# Fitting a helical minibinder to UPF0122 protein DEA47_01405

A long, partly oily protein surface poses a twofold chemical problem: a binder must cover the hydrocarbon without crowding it, and also accommodate the polar and charged groups scattered alongside. The UPF0122 protein DEA47_01405 from Clostridia presents such a surface on its helices. All structures and binding effects described here were computed, and none was measured.

Target sequence, possibly one domain of the protein: MLVLEKTDRINILFDIYGCLLTERQRELIMMYYFEDLSLAEIAEELGISRQAVFFGLKRSEELLEKYESSLGLLKKLNNYEEQINRVIDLLKDYRATGEEDKLNSAIVSLEKISNYWQFIN

Starting binder sequence: QEEESESEGSMRRRLRRLMRRIVRMFRRFERYIKVAIDMAIEILKSSKNNERIIEEAFEILEAIIEFIQ

Predicted structure:
């Protein structure tokens, strides 16, 4: 579970921030996380030691996390997803019960999301 | 040392341009989602007791979730 969560996180961070890495750093991330190569296989392919692969990957992961700490774009995506899922749950409740308060709450929640984006733009 | 300074300055400017591009693309993404959310709001406000129209709002919201993922 924790390993799966780290892989998913690095994949998403790479999709967002990968262009900020050097070409070698992107190669390391792609080989390890997307192609599932072992450290030994990457070392053989690149003609460097396994230690160099390990520390290169660690550095690349740290850079992705540093860019996210600075820009927070993944955090914003997660917040949008959470807020929209709550609205979906409210609409499911409305469909099941007919309670107008649930429909109204869903509309208000969507308006808050939409107005927030207008504010930061 | 002037060449090193110029090379460092060039790298920092390239990083700043790339970061600005990432932010601009993300803001464009946010604007597309905002349009979709505004459509869902309009649908929900007009849909009094119309189950088919509520399903259209569901489809929009679920499409946003898939787009985020």
């Amino acid at each position: 579970m924790l390993v799966l969560e780290k892989t998913d996180r690095i994949n998403i961070l790479f999709d967002i921030y990968g262009c900020l890495l050097t070409e070698r750093q992107r190669e390391l991330i792609m080989m390890y996380y997307f192609e599932d190569l072992s450290l030994a296989e990457i070392a053989e392919e690149l003609g460097i030691s396994r230690q160099a692969v390990f520390f290169g990957l660690k550095r690349s992961e740290e850079l992705l996390e540093k860019y996210e700490s600075s820009l927070g774009l993944l955090k914003k995506l997660n917040n949008y997803e959470e807020q929209i899922n709550r609205v979906i749950d409210l609409l499911k409740d409305y469909r099941a019960t007919g309670e107008e308060d649930k429909l109204n709450s869903a509309i208000v929640s969507l308006e808050k999301i939409s107005n927030y984006w207008q504010f930061i733009n | 040392q002037e060449e090193e300074s110029e090379s460092e300055g060039s790298m920092r400017r390239r990083l700043r341009r790339l970061m600005r591009r990432i932010v601009r693309m993300f803001r464009r993404f946010e604007r597309y989602i905002k349009v979709a959310i505004d459509m869902a709001i309009e649908i929900l406000k007009s849909s009094k007791n119309n189950e088919r129209i509520i399903e259209e709002a569901f489809e929009i919201l679920e499409a946003i979730i898939e787009f985020i993922q």

The 69-residue binder had two helices. The first ran from target L20, past Y80 and W117, to I107; the second returned from target Y94 to L77. Each mutant was made from, and compared with, the best design up to that point, called the working design.

## I22→M/F26→M/F29→M/I68→R

The I22→M/F26→M/F29→M/I68→R variant was predicted to engage the target far less strongly than the starting design did. Binder I22 had rested against target Y17, C19 and L20, while F26, F29 and I68 converged on target L77. No reliable complex emerged for the mutant. Three flexible methionines and a charged arginine may have disrupted this hydrophobic cluster, but their effects could not be separated.

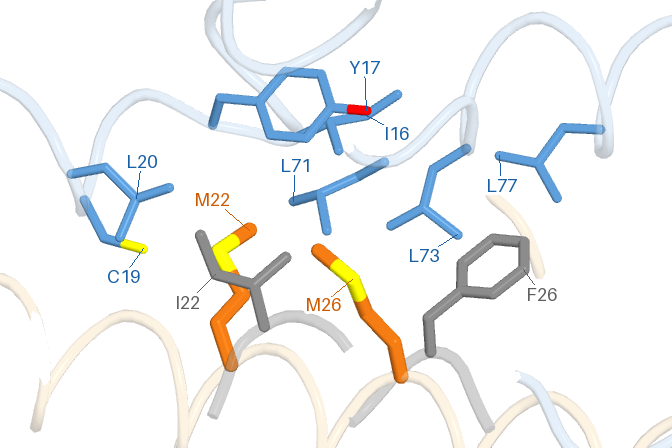
I22→M and F26→M near target C19, L20, L73 and L77, with old side chains gray, new ones orange and target residues blue. Throughout, dashed lines are the polar contacts of just the one model drawn; the discussion ignores those that don't recur across predictions.

## F58→I

Upon F58→I, the complex was predicted to form more readily. In the second helix, the phenylalanine had touched target I88, L91, K92 and R95; isoleucine kept only L91 and K92. Nearby, however, binder L61 reached target V87 and L110, and binder E62 formed a salt bridge with target K92. The smaller side chain probably let the helix settle more closely. This mutant became the working design.

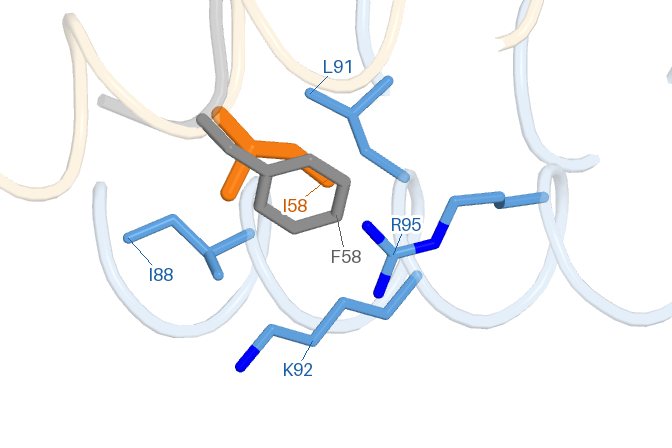
F58→I beside target I88, L91, K92 and R95.

## A40→I

Following A40→I, the binder was expected to bind about as tightly as the working design. Like alanine, isoleucine only grazed target L110 from the first helix. Binder I54 gained target L91, but binder L44, L61 and I64 each lost a hydrophobic contact. The added bulk seemed merely to redistribute the packing, and A40 stayed.

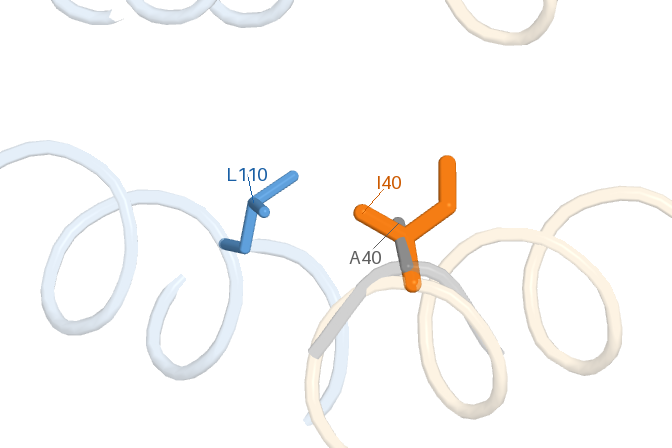
A40→I beside target L110.

## M19→I/K34→H/E51→L/E55→N

M19→I/K34→H/E51→L/E55→N was expected to improve binding. Binder K34 had hydrogen-bonded to target S114 and touched W117; histidine instead hydrogen-bonded to target Y80 and lay against Y80, I113 and W117. Binder I19 kept target L20 and L71 but lost Y67. Binder L51 leaned on target R95 as glutamate had, and N55 replaced a salt bridge to R95 with a hydrogen bond.

A ring between two target aromatics was a plausible source of the gain, although no mutation was tested alone. All four entered the working design.

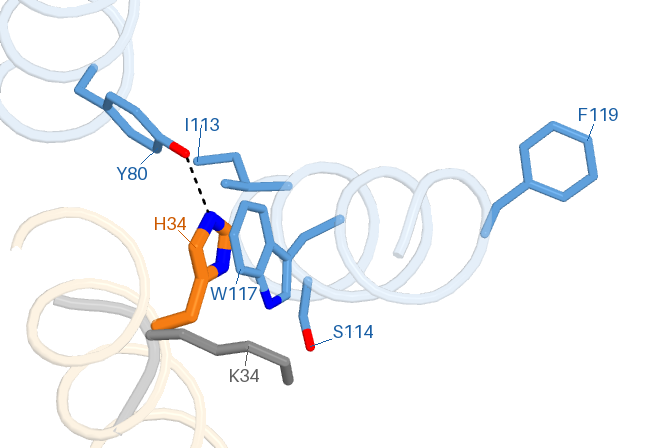
K34→H among target Y80, I113, S114 and W117.

## L18→F/F29→Y/I37→E/A57→E

In the prediction, the L18→F/F29→Y/I37→E/A57→E form gripped the target far less tightly. It could not be placed with confidence. Binder L18 and F29 had touched target L20 and L77, respectively; I37 had covered target L110 and I113, and A57 had sat near target L91. Burying a carboxylate costs its hydration, which made the glutamates likely, though unproven, causes. The mutant was discarded.

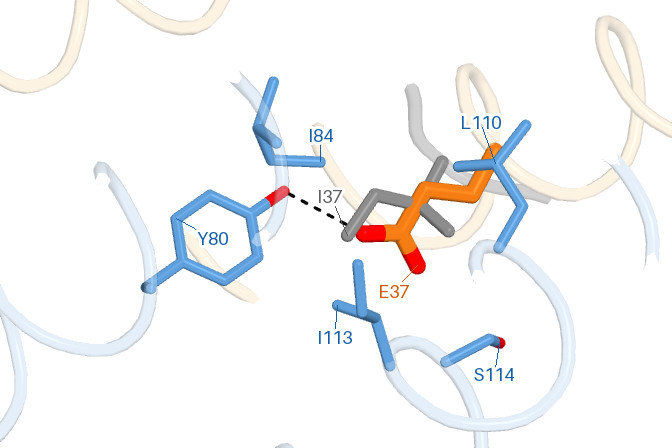
I37→E near target I84, L110 and I113.

## N50→T

The N50→T variant was computed to engage the target about as strongly as the working design did. Neither side chain made lasting contact from this position in the binder's connecting loop, so little difference was to be expected. N50 was retained.

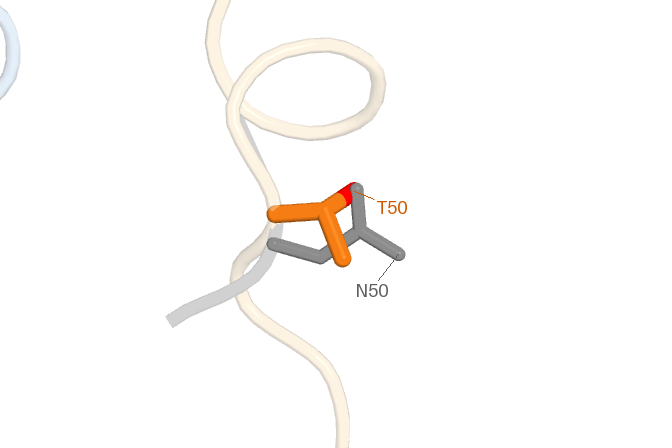
N50→T, with no target residue close enough to be drawn.

## R31→Y/I37→M/D38→E/I54→V

Upon R31→Y/I37→M/D38→E/I54→V, the modelled complex formed less readily. Locally, the new residues looked adequate: binder Y31 met target W117 more fully, M37 added S114 to L110 and I113, E38 kept the hydrogen bond to S114, and V54 still touched Y94.

The unmutated binder H34, however, lost target Y80 and I113 and hydrogen-bonded to S114 instead. Its neighbors may have displaced it, outweighing their own gains. The mutations were dropped.

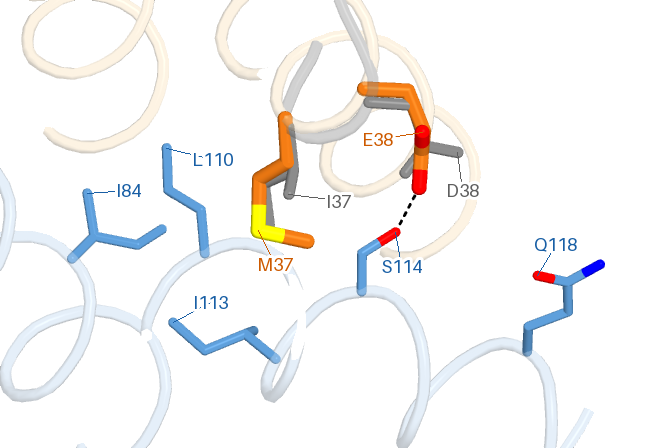
I37→M and D38→E near target L110, I113 and S114.

## M11→P

Following M11→P, the binder was predicted to bind about as tightly as before. Proline interrupts a helix's backbone hydrogen bonding, but this position lay early in the first helix, and neither residue held on to the target. Any distortion probably spared the interface. M11 was kept.

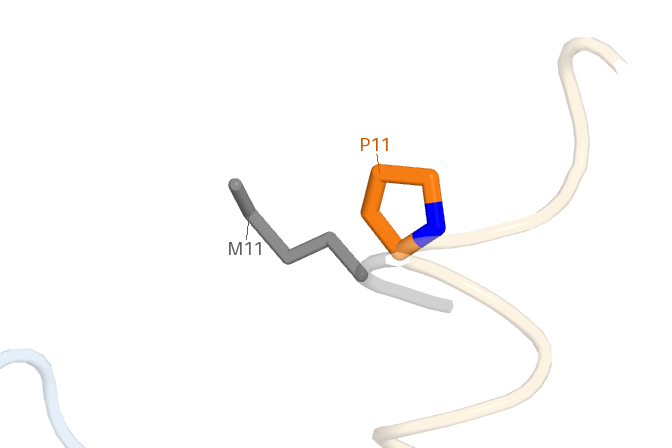
M11→P, with no target residue within drawing range.

## A40→V

A40→V was expected to leave binding essentially as it was. Valine made real contact with target L110, which alanine had only brushed, but binder L61 lost that same leucine. As with isoleucine here, extra bulk appeared to trade one contact for another, and it was not adopted.

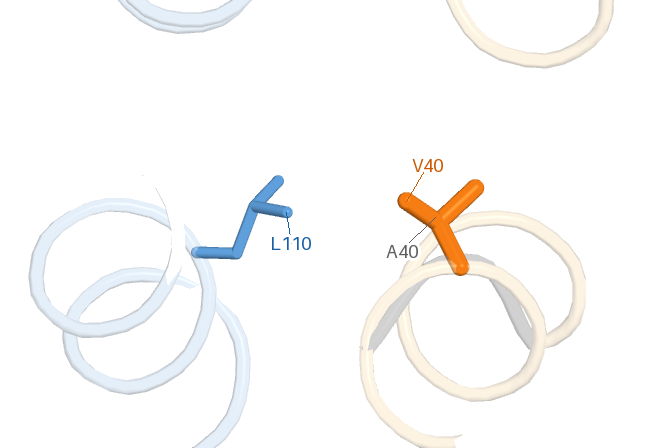
A40→V beside target L110.

## N49→L

The modelled N49→L form gripped the target about as tightly as the working design. The loop asparagine had skimmed target Y94, whereas leucine lay against target L103. A hydrophobic contact at the rim may have been too exposed to matter, and N49 remained.

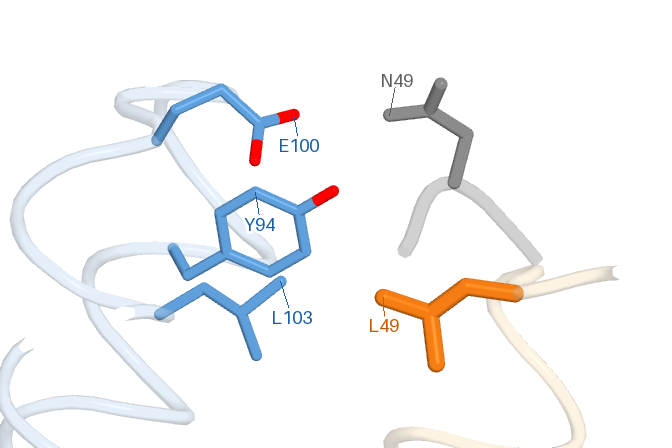
N49→L near target Y94, E100 and L103.

## I19→Y/E30→I/H34→Q/D38→T

The I19→Y/E30→I/H34→Q/D38→T variant was predicted to engage the target far less strongly than the working design did. Binder Y19 added target Y67, but the middle of the interface suffered. Binder I30 could not hydrogen-bond to target Y80, and Q34 left Y80 and I113, bonding to the backbone of S114 instead. Binder T38 lost aspartate's hydrogen bond to S114, and binder I68 slipped off target L77 and Y80.

Losing both hydrogen bonds to Y80 may have contributed, though no single cause was isolated. The mutant was rejected.

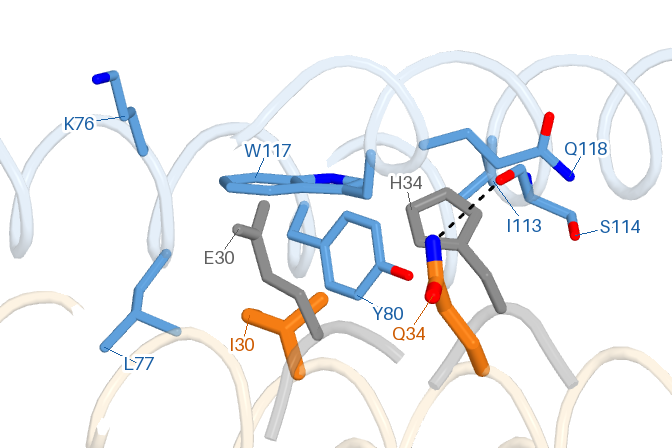
H34→Q and E30→I near target Y80, I113, S114 and W117.

## H34→F/N49→L/I64→V/F67→A

Upon H34→F/N49→L/I64→V/F67→A, the complex was computed to form about as readily. Binder F34 had no hydrogen bond to target Y80, yet covered Y80, I113, S114 and W117, suggesting that a ring's fit could stand in for that bond. Binder L49 touched target Y94 and L103, V64 kept target I84, and position 67 stayed clear of the target. The working design was unchanged.

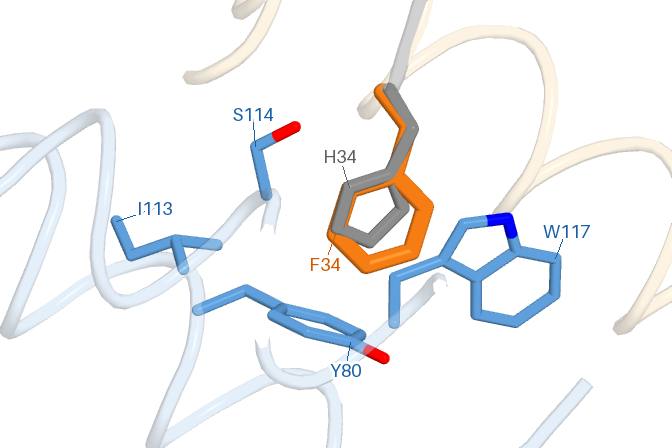
H34→F among target Y80, I113, S114 and W117.

## E30→A/K45→R/I64→W/I65→A

Following E30→A/K45→R/I64→W/I65→A, the binder was expected to bind far less tightly. The prediction settled on no dependable arrangement. Binder E30 had hydrogen-bonded to target Y80, K45 had paired with target E111, and I64 and I65 had both touched target I84. Arginine preserved the charge, so the lost hydrogen bond, the bulky tryptophan or the truncation at 65 seemed likelier causes. None was carried forward.

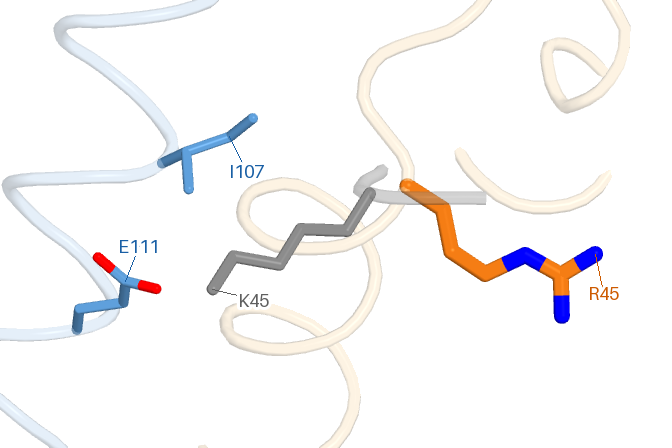
K45→R near target I107 and E111, with the mutant laid onto the earlier design's pose.

## L15→I/H34→Y/N49→G/I53→D

L15→I/H34→Y/N49→G/I53→D was expected to leave binding about the same. Binder Y34 kept histidine's contacts, including the hydrogen bond to target Y80, and added S114, again suggesting that a ring suited this position. Binder I15 loosened its hold on target L20, G49 only skimmed target Y94, and D53, like the isoleucine before it, did not engage the target. The set was not adopted.

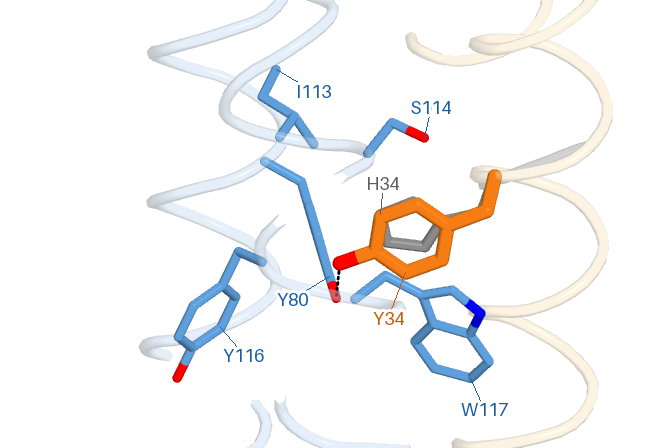
H34→Y among target Y80, I113, S114 and W117.

## E8→G

The E8→G form was predicted to grip the target about as tightly as the working design. Glycine tends to loosen helices, but position 8, near the binder's amino terminus, lay outside the interface with either residue. E8 stayed.

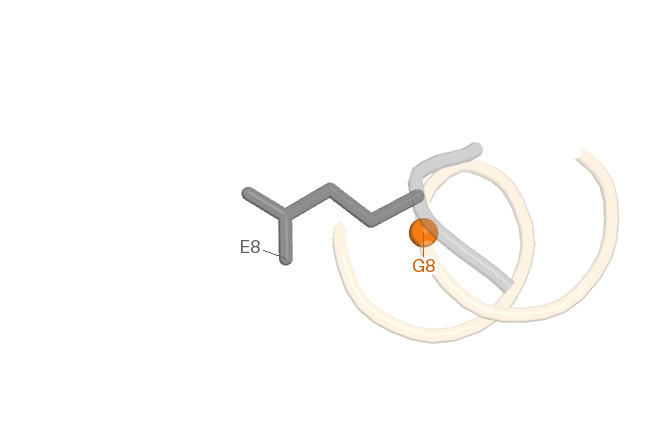
E8→G, with no target residue near enough to show.

## I22→L/F26→V/E30→R/N55→D

The I22→L/F26→V/E30→R/N55→D variant was computed to engage the target far less strongly than the working design did. No trustworthy binding geometry was found. Binder I22 had covered target C19 and L20, and N55 had hydrogen-bonded to target R95. Valine probably could not span target L73, K76 and L77 as F26 had, while arginine replaced a partner of target Y80 and brought positive charge near K76. These explanations remained untested, and the mutant was discarded.

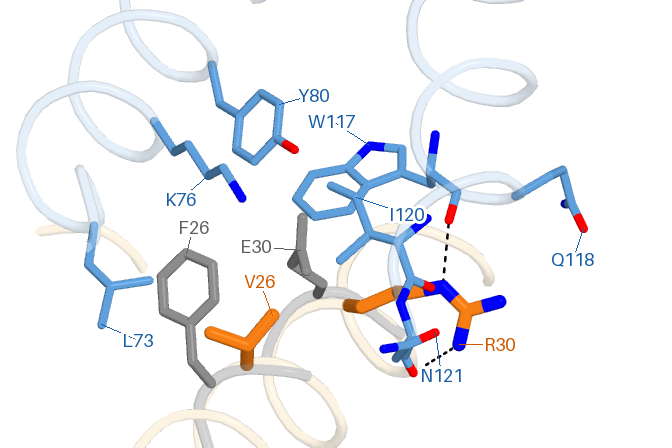
E30→R and F26→V near target L73, K76, Y80 and W117.

## K48→L

Upon K48→L, the modelled complex formed about as readily. The loop lysine had made only glancing contact with target Y94, E100, L103 and N104, and leucine made none that persisted. Those contacts apparently contributed little. K48 was retained.

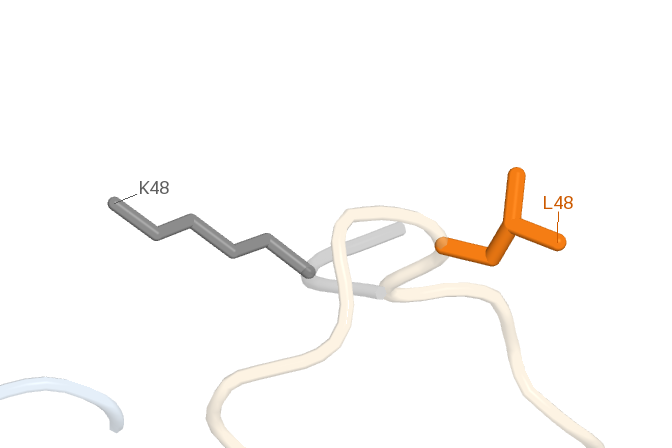
K48→L, with the old binder laid onto the new pose and no target residue close enough to be drawn.

## I65→F

Following I65→F, the binder was predicted to bind about as tightly as the working design. The ring kept target E81 and I84, gave up N85, and reached L77 and Y80. Meanwhile, binder L61, I64 and I68 lost target V87, I84 and Y80, respectively. The larger residue seemed to gain at its neighbors' expense, and I65 remained.

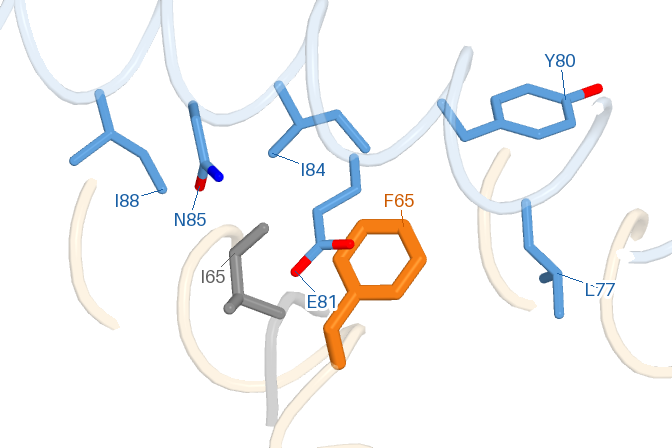
I65→F near target L77, Y80, E81, I84 and N85.

## E30→Q

E30→Q was expected to leave binding much as it was. Glutamine preserved the hydrogen bond to target Y80 and the contacts with Y80 and W117. Negative charge therefore appeared dispensable when shape and hydrogen bonding were conserved. E30 was kept.

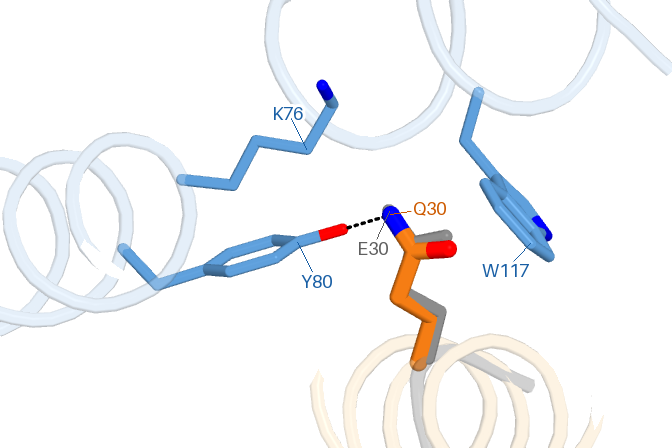
E30→Q near target K76, Y80 and W117.

## The resulting design

The best design carried M19→I/K34→H/E51→L/E55→N/F58→I. It was predicted to bind better than the starting design, with a confidently modelled interface.

Final binder sequence: QEEESESEGSMRRRLRRLIRRIVRMFRRFERYIHVAIDMAIEILKSSKNNLRIINEAIEILEAIIEFIQ

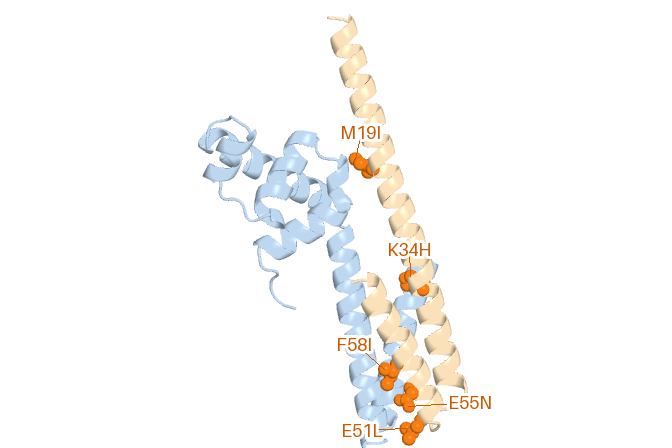
The whole final complex, with the target pale blue, the binder pale orange and side chains that differ from the start as orange spheres.

## What the target asked of a binder

The predictions favored a long hydrophobic stripe. Binder L15, L18, I19 and I22 surrounded target L20; F26, F29 and I68 covered target L77; and I37, I41 and L44 followed target I113, L110 and I107. On the second helix, I58, L61, I64 and I65 lined the target from I84 to L91. Isoleucine was preferable to phenylalanine at 58, the only improvement traced to a single mutation.

Near target Y80 and W117, the models favored a ring at binder 34, with histidine, phenylalanine and tyrosine all appearing acceptable, and a hydrogen-bonding glutamate or glutamine at 30. Polar pairs completed the interface: binder D38, K45, N55, E62 and Q69 met target S114, E111, R95, K92 and E81, respectively.

The predictions argued against placing charge in the hydrophobic stripe, replacing I22 and F26 together, or drawing residue 34 away from target Y80, although each warning rested on combined mutations. Extra bulk at binder 40 or 65 brought no predicted benefit, and neither did the mutations tried in the loop or near the amino terminus.